Side-chain replacements in a minibinder against a fungal protein

The target was a carboxymuconolactone decarboxylase-like domain-containing protein from Agaricomycetes.

Target sequence: MPNSSSNEAAHKELYDAGIVMRRKVMGDAYVDNQLKQGVSDFMKPMQDLATEAAWGTIWTRPGLELKQRSLIVIALLASQGKEAELAGHIRGAVNNGATEIEIRETLLQTATYSGMPTGMVSFRVGDATIKKLKEEGKLP

Starting binder sequence: SIYEKIIEESEKGLPIVRIEVEEVKEAIMKTKDYNEEYELVKILAKLYEIEVAHEFAAWEAEIKLNQ

The predicted pose of the binder on its target:
Amino acid sequence: MPNSSSNEAAHKELYDAGIVMRRKVMGDAYVDNQLKQGVSDFMKPMQDLATEAAWGTIWTRPGLELKQRSLIVIALLASQGKEAELAGHIRGAVNNGATEIEIRETLLQTATYSGMPTGMVSFRVGDATIKKLKEEGKLP
Amino acid sequence: SIYEKIIEESEKGLPIVRIEVEEVKEAIMKTKDYNEEYELVKILAKLYEIEVAHEFAAWEAEIKLNQ
Repeated sequence: MPNSSSNEAAHKELYDAGIVMRRKVMGDAYVDNQLKQGVSDFMKPMQDLATEAAWGTIWTRPGLELKQRSLIVIALLASQGKEAELAGHIRGAVNNGATEIEIRETLLQTATYSGMPTGMVSFRVGDATIKKLKEEGKLP
Repeated sequence: SIYEKIIEESEKGLPIVRIEVEEVKEAIMKTKDYNEEYELVKILAKLYEIEVAHEFAAWEAEIKLNQ
């Protein structure tokens, strides 16, 4: 009888869809750096899980636009103080068409519910990231 | 008072951390390597935490001093 551990074709399908979506949202250079960081045998299953599950099954769903999904992630990262990841996902949100104003308002909304010291740090990281994106010509 | 000392220490610390913040922000603006940017943003976040801590400590001490 077959067992669930032999789902190789299904995992490949999810991975292939996931990597396309991940690159679309985050950009090829960002994804290349992330994949490079996860080359160890120990890290590979976690990297595959993130690509397959999040990118392949959630980001691909109808019902929210990619921009809306990016803004939700920004709020979560800001509330958790994950500032380097926040900067990366602000870049992703801009790739998805989010405006500086939408990102600013998301960070303001998050700050009022996560606490002002945490919110202020995330907001200042956001400000620095926006300035970088303007310098790169990615925002007006 | 202790509150005056806290305000004084924050006033001494803020210019130092703000210089470091600007130096790191400049490095972030210049880098074309996303791995380097990621590490620099981690440093920037820590510097902002220090900056915000000084600001809030001074603000809280000022409130106590004026009671």

All structures and outcomes described here were predicted by computation, and none was measured in an experiment.

The first variant, p.Lys42Glu + p.Glu49Lys, ranked higher than the starting binder and became the working design. Both positions lay in the binder's second helix. Lys42 had only grazed target Ala84, whereas Glu42 packed against it. Lys49 rested on target Val121, as the glutamate had, and its positive tip added a salt bridge to target Glu83. Either the closer packing or the charge pairing may have helped, but their effects could not be separated.

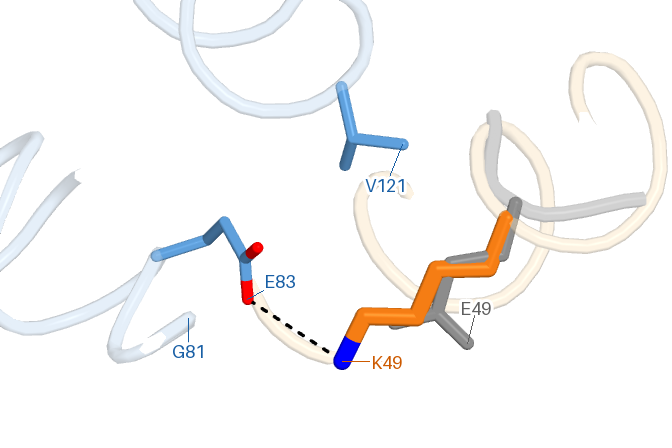
The p.Glu49Lys replacement near target Gly81, Glu83 and Val121, with the old side chain in gray, the new one in orange and target residues in blue. The close-ups each come from a single predicted structure, whose polar contacts are dashed; a bond that most other predictions lack is treated as absent in the text.

With p.Met29Gln + p.Leu44Gln, the binder ranked far lower than the working design. Met29, in its first helix, had lain against target Lys131, Lys132 and Glu135, while Leu44 in the second helix had brushed target Ala128. No reliable arrangement of the complex was predicted afterwards. Charged side chains have carbon stems that suit a methionine, so glutamine may have been a poorer partner, although losing the leucine could also have disturbed the binder's own fold.

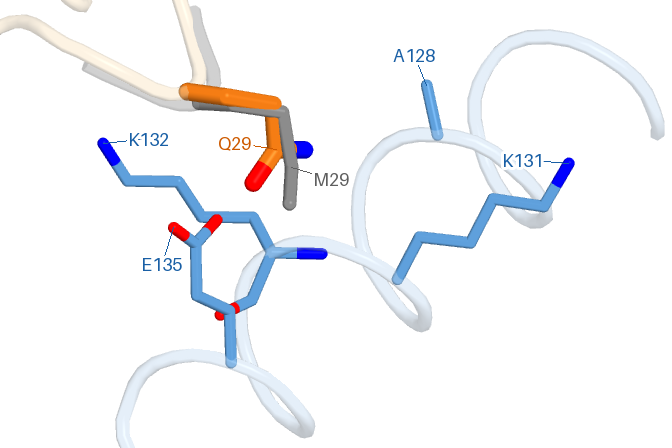
The p.Met29Gln replacement beside target Ala128, Lys131, Lys132 and Glu135.

Next came p.Lys25Met + p.Asp33Pro, which ranked far lower. Lys25 in the binder's first helix had sat near the like charge of target Lys131, and Asp33 in the binder's loop had scarcely met target Asn33. The variant could not be placed with confidence, and those sparse contacts did not explain why. Proline may have distorted the loop, outweighing any relief from repulsion.

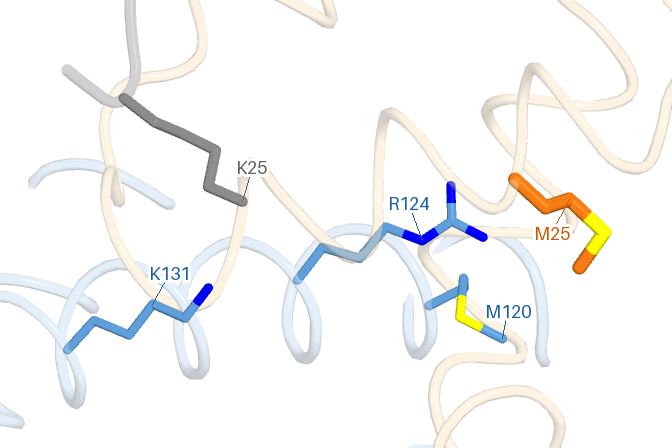
The p.Lys25Met replacement, overlaid on the earlier design's pose, with target Met120, Arg124 and Lys131.

The pair p.Asn35His + p.Val52Met ranked lower. Near the start of the binder's second helix, Asn35 had leaned on target Asn33; His35 made a backbone hydrogen bond with that residue and also hydrogen-bonded to target Gln37. Farther along, binder Val52 had nestled among target Pro117, Met120 and Val121, but methionine retained only Pro117. Binder Glu55 lost its salt bridge to target Arg124, and binder Phe56 left target Met116 and Pro117. The longer methionine may have pushed this end of the helix away.

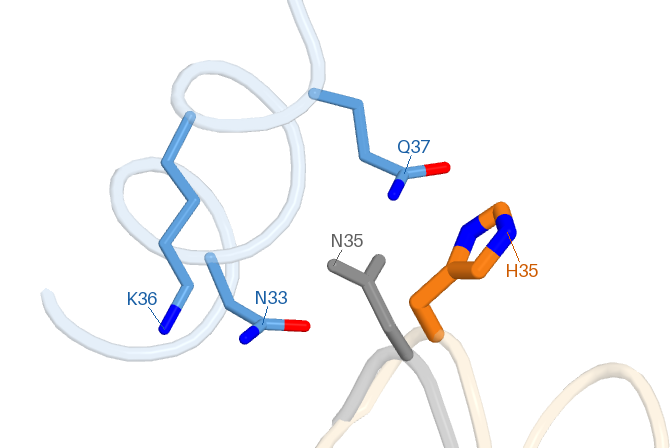
The p.Asn35His replacement with target Asn33, Lys36 and Gln37.

A variant carrying p.Met29Arg + p.Tyr38Trp ranked far lower and gave no trustworthy model of the complex. Arginine brought a positive charge to the place where binder Met29 had met target Lys131 and Lys132. Tryptophan enlarged a second-helix ring that had covered target Ala84 and Glu85 and hydrogen-bonded to the latter. Repulsion, crowding or both were plausible causes.

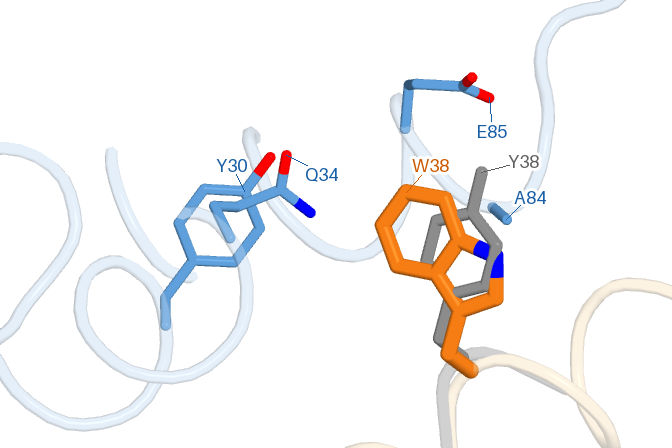
The p.Tyr38Trp replacement among target Tyr30, Gln34, Ala84 and Glu85.

Combining p.Asn35His + p.Glu42Pro left the ranking about the same, so the working design stayed. Binder His35 hydrogen-bonded to target Asn33, where asparagine had packed, and binder Pro42 kept the contact with target Ala84. Elsewhere, binder Glu37 gained packing against target Lys132, while binder Tyr38 lost its contacts with target Ala84 and Glu85. Gains and losses may have cancelled. Since His35 was tolerated here, Met52 looked the likelier cause of the earlier decline.

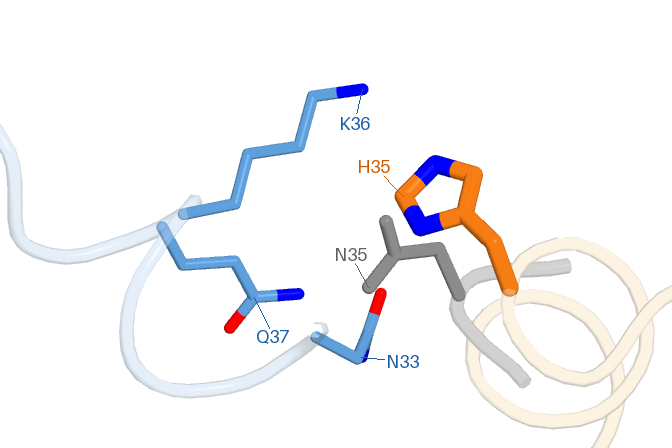
Target Asn33, Lys36 and Gln37 around the p.Asn35His replacement.

The variant p.Tyr38Met + p.Lys49Arg ranked roughly level with the working design and was not kept. Binder Arg49 preserved the lysine's contacts with target Glu83 and Val121 and added a hydrogen bond to the backbone of target Gly81. Binder Met38, however, only skimmed the surface. Binder Tyr34 also slipped off target Ala29 and Arg91, and binder Glu37 traded its salt bridge with target Lys132 for packing. Arginine's extra reach may have offset those losses.

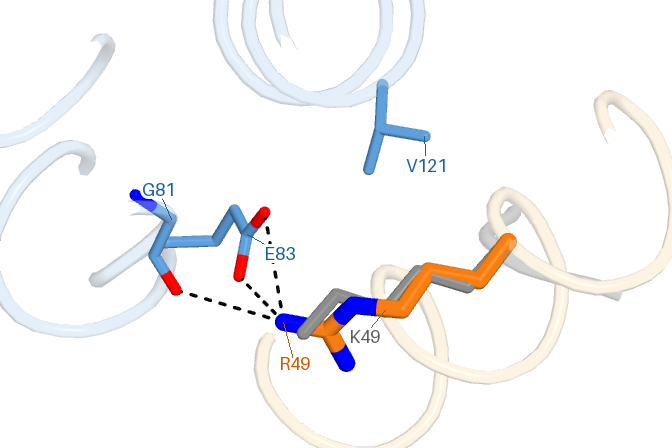
The p.Lys49Arg replacement facing target Gly81, Glu83 and Val121.

After p.Tyr34Arg + p.Ala45Leu, the design ranked far lower, and its position on the target was uncertain. At the head of the binder's second helix, Tyr34 had fitted among target Ala29, Tyr30, Asn33 and Arg91. Arginine removed that aromatic ring and would have faced a like charge. Midway along the helix, Ala45 had sat against target Glu83, where leucine may have lacked room. Either replacement could have been responsible.

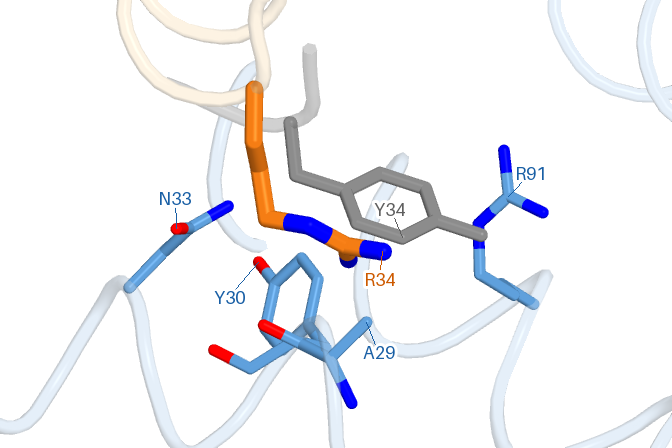
The p.Tyr34Arg replacement, superimposed on the earlier design's pose, with target Ala29, Tyr30, Asn33 and Arg91.

For p.Tyr38Phe + p.Lys49Glu, the ranking was essentially unchanged, and neither replacement was carried forward. Binder Phe38 still covered target Ala84 and Glu85 but had no hydroxyl for the hydrogen bond. Binder Glu49 stayed on target Val121 and gave up the salt bridge to target Glu83. Neither polar interaction therefore seemed essential, which cautioned against crediting the first variant's gain to Lys49 alone.

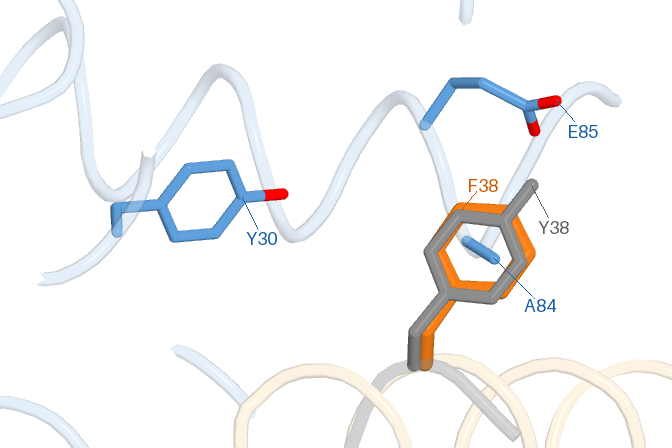
The p.Tyr38Phe replacement next to target Tyr30, Ala84 and Glu85.

The combination p.Ile28Glu + p.Phe56Val ranked far lower, with no dependable placement of the binder. Its first-helix Ile28 had made a backbone hydrogen bond with target Lys132, and its second-helix Phe56 had lain over target Met116 and Pro117. Valine may have been too short to cover that hydrophobic patch. Glutamate could in principle keep a backbone bond, but its charge might have unsettled the packing of the binder's helices.

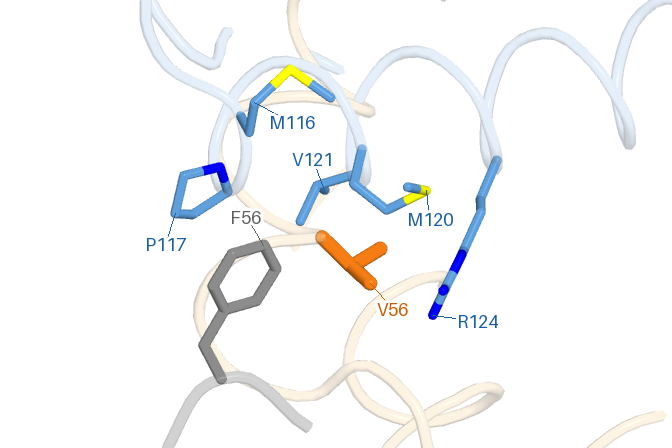
The p.Phe56Val replacement, set on the earlier design's pose, with target Met116, Pro117, Met120, Val121 and Arg124.

Bearing p.Met29Gln + p.Val52Glu, the next variant ranked far lower. Binder Gln29 lost the methionine's contact with target Glu135, but still lay against target Lys131 and Lys132 and hydrogen-bonded to the target backbone at Ala128 and Lys132. Binder Glu52 hardly reached target Pro117, Met120 and Val121, and the salt bridge from binder Glu55 to target Arg124 disappeared. A charge probably suited the valine's nonpolar site poorly, although Gln29 had also been part of an earlier steep fall.

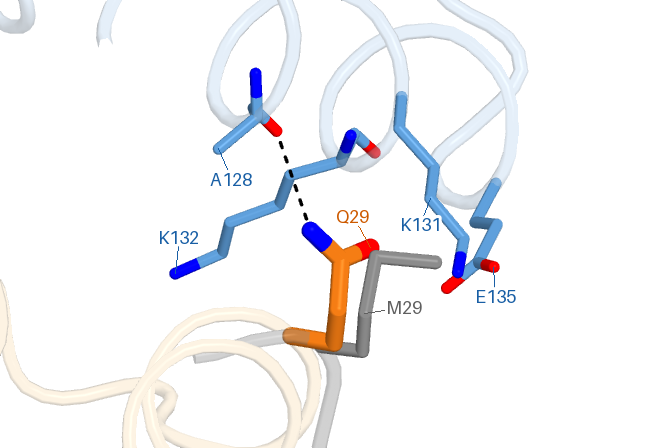
Target Ala128, Lys131, Lys132 and Glu135 around the p.Met29Gln replacement.

With p.Glu39Gln + p.Val41Thr, the binder ranked higher, and both second-helix replacements entered the working design. Binder position 39 had no lasting contact with the target before or after. Binder Val41 had touched target Ala84 and Ala87, while the similarly shaped but more polar threonine touched only Ala84. The contacts did not explain the improvement.

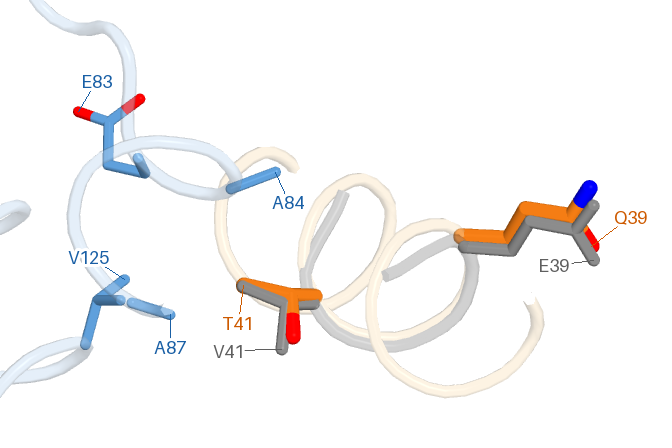
The p.Glu39Gln + p.Val41Thr replacements with target Glu83, Ala84, Ala87 and Val125.

The variant p.Tyr38Glu + p.Tyr48Gln ranked lower than this new working design. Binder Glu38 made only glancing contact with target Gln34 and Ala84, and lost the tyrosine's hold on target Glu85, perhaps through repulsion. In the middle of the binder's second helix, Tyr48 had spanned target Val121, Arg124 and Val125; glutamine packed only against Arg124 and hydrogen-bonded to the Val125 backbone. Binder Glu37 also lost its salt bridge to target Lys132. New hydrogen bonds, including that from binder Tyr34 to target Lys138, apparently did not compensate.

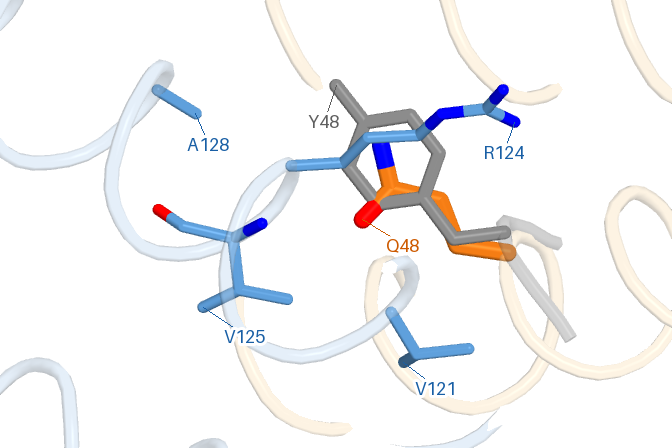
The p.Tyr48Gln replacement beside target Val121, Arg124, Val125 and Ala128.

Introducing p.Thr41Val + p.Ile63Glu made little difference to the ranking, and the working design was retained. Binder Val41 regained target Ala87 alongside Ala84, and binder Asn35 picked up a backbone hydrogen bond with target Asn33. Position 63, late in the binder's second helix, made no persistent contact in either form. The result suggested that Gln39 had mattered more than Thr41 in the earlier gain, unless Glu63 masked a loss here.

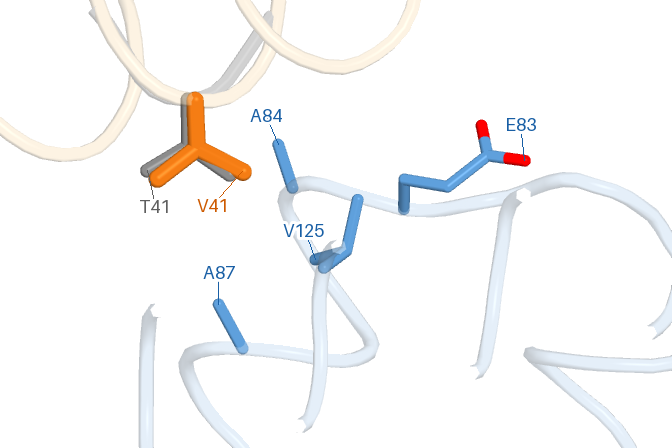
The p.Thr41Val replacement near target Glu83, Ala84, Ala87 and Val125.

The pair p.Thr31Ile + p.Leu44Lys ranked far lower and yielded no convincing complex. Thr31 in the binder's loop had made a backbone hydrogen bond with target Lys132, and isoleucine may have altered the loop's shape. Binder Leu44 had made only faint contact with target Ala128, yet both variants that made it polar fell steeply. That hinted at a structural role, though it was never replaced alone.

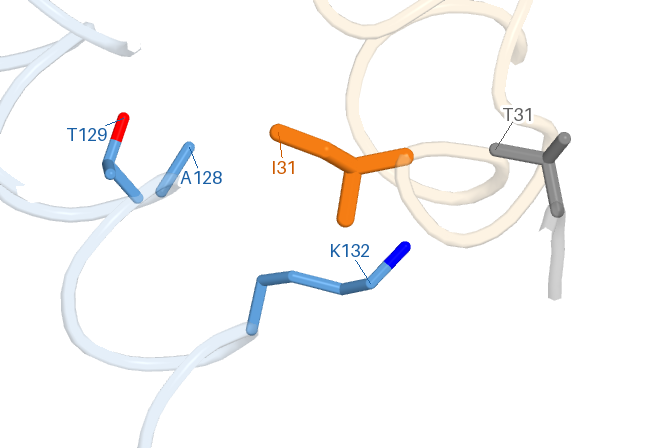
The p.Thr31Ile replacement, overlaid on the earlier design's pose, with target Ala128, Thr129 and Lys132.

A variant with p.Ile43Lys + p.Tyr48Leu ranked higher and became the working design. Position 43 in the binder's second helix had no regular target partner either way. Binder Leu48 gave up target Val121 but, unlike glutamine, kept packing against both Arg124 and Val125. Binder Asn35 gained a backbone hydrogen bond with target Asn33, and binder Lys25 no longer sat close to target Lys131. A compact hydrophobic side chain may have seated the helix better, although Lys43 could have contributed too.

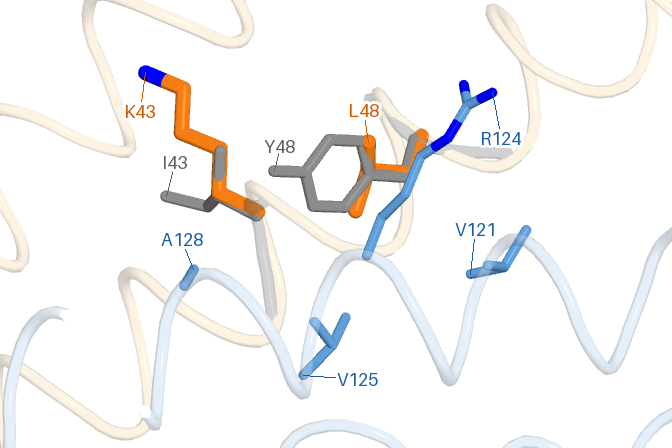
The p.Ile43Lys + p.Tyr48Leu replacements with target Val121, Arg124, Val125 and Ala128.

This design was the best overall. It carried p.Glu39Gln + p.Val41Thr + p.Lys42Glu + p.Ile43Lys + p.Tyr48Leu + p.Glu49Lys, ranked far higher than the starting binder and had a confidently predicted interface.

Final binder sequence: SIYEKIIEESEKGLPIVRIEVEEVKEAIMKTKDYNEEYQLTEKLAKLLKIEVAHEFAAWEAEIKLNQ

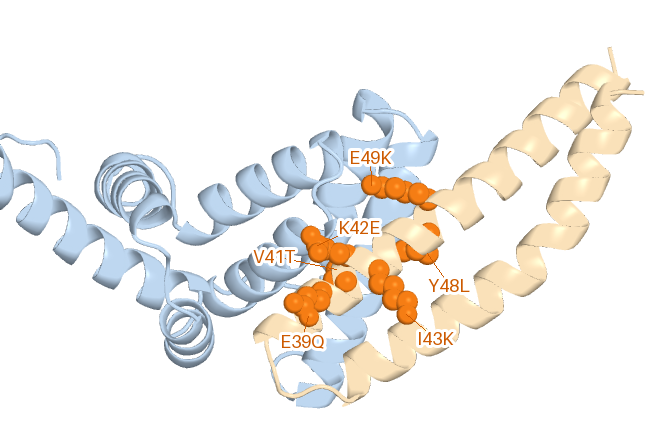
The whole final complex, with the target in pale blue, the binder in pale orange and side chains that differ from the start as orange spheres.

Against this target, the predictions favored a helix with well-fitted nonpolar side chains. Binder Tyr34 lay among target Ala29, Tyr30, Asn33 and Arg91, and binder Leu48 against target Arg124 and Val125. The compact binder Val52 and aromatic Phe56 covered the target's patch of Met116, Pro117, Met120 and Val121. Tyrosine or phenylalanine suited binder position 38, and small residues suited 41 and 45. Outside that helix, binder Met29 packed along target Lys131, Lys132 and Glu135, while binder Ile28 and Thr31 made backbone hydrogen bonds with the same Lys132.

The favored designs also paired binder Glu37 with target Arg91 and Lys132, and binder Glu51 and Glu55 with target Arg124, although these glutamates were never replaced. Binder position 49 tolerated either charge. Because replacements always came in pairs, the warnings remained inferences: the predictions favored avoiding polar or charged residues at binder positions 28, 29, 44 and 48, arginine at 34, tryptophan or glutamate at 38, bulk at 45, extra length or charge at 52, a small side chain at 56, and replacements likely to reshape the loop.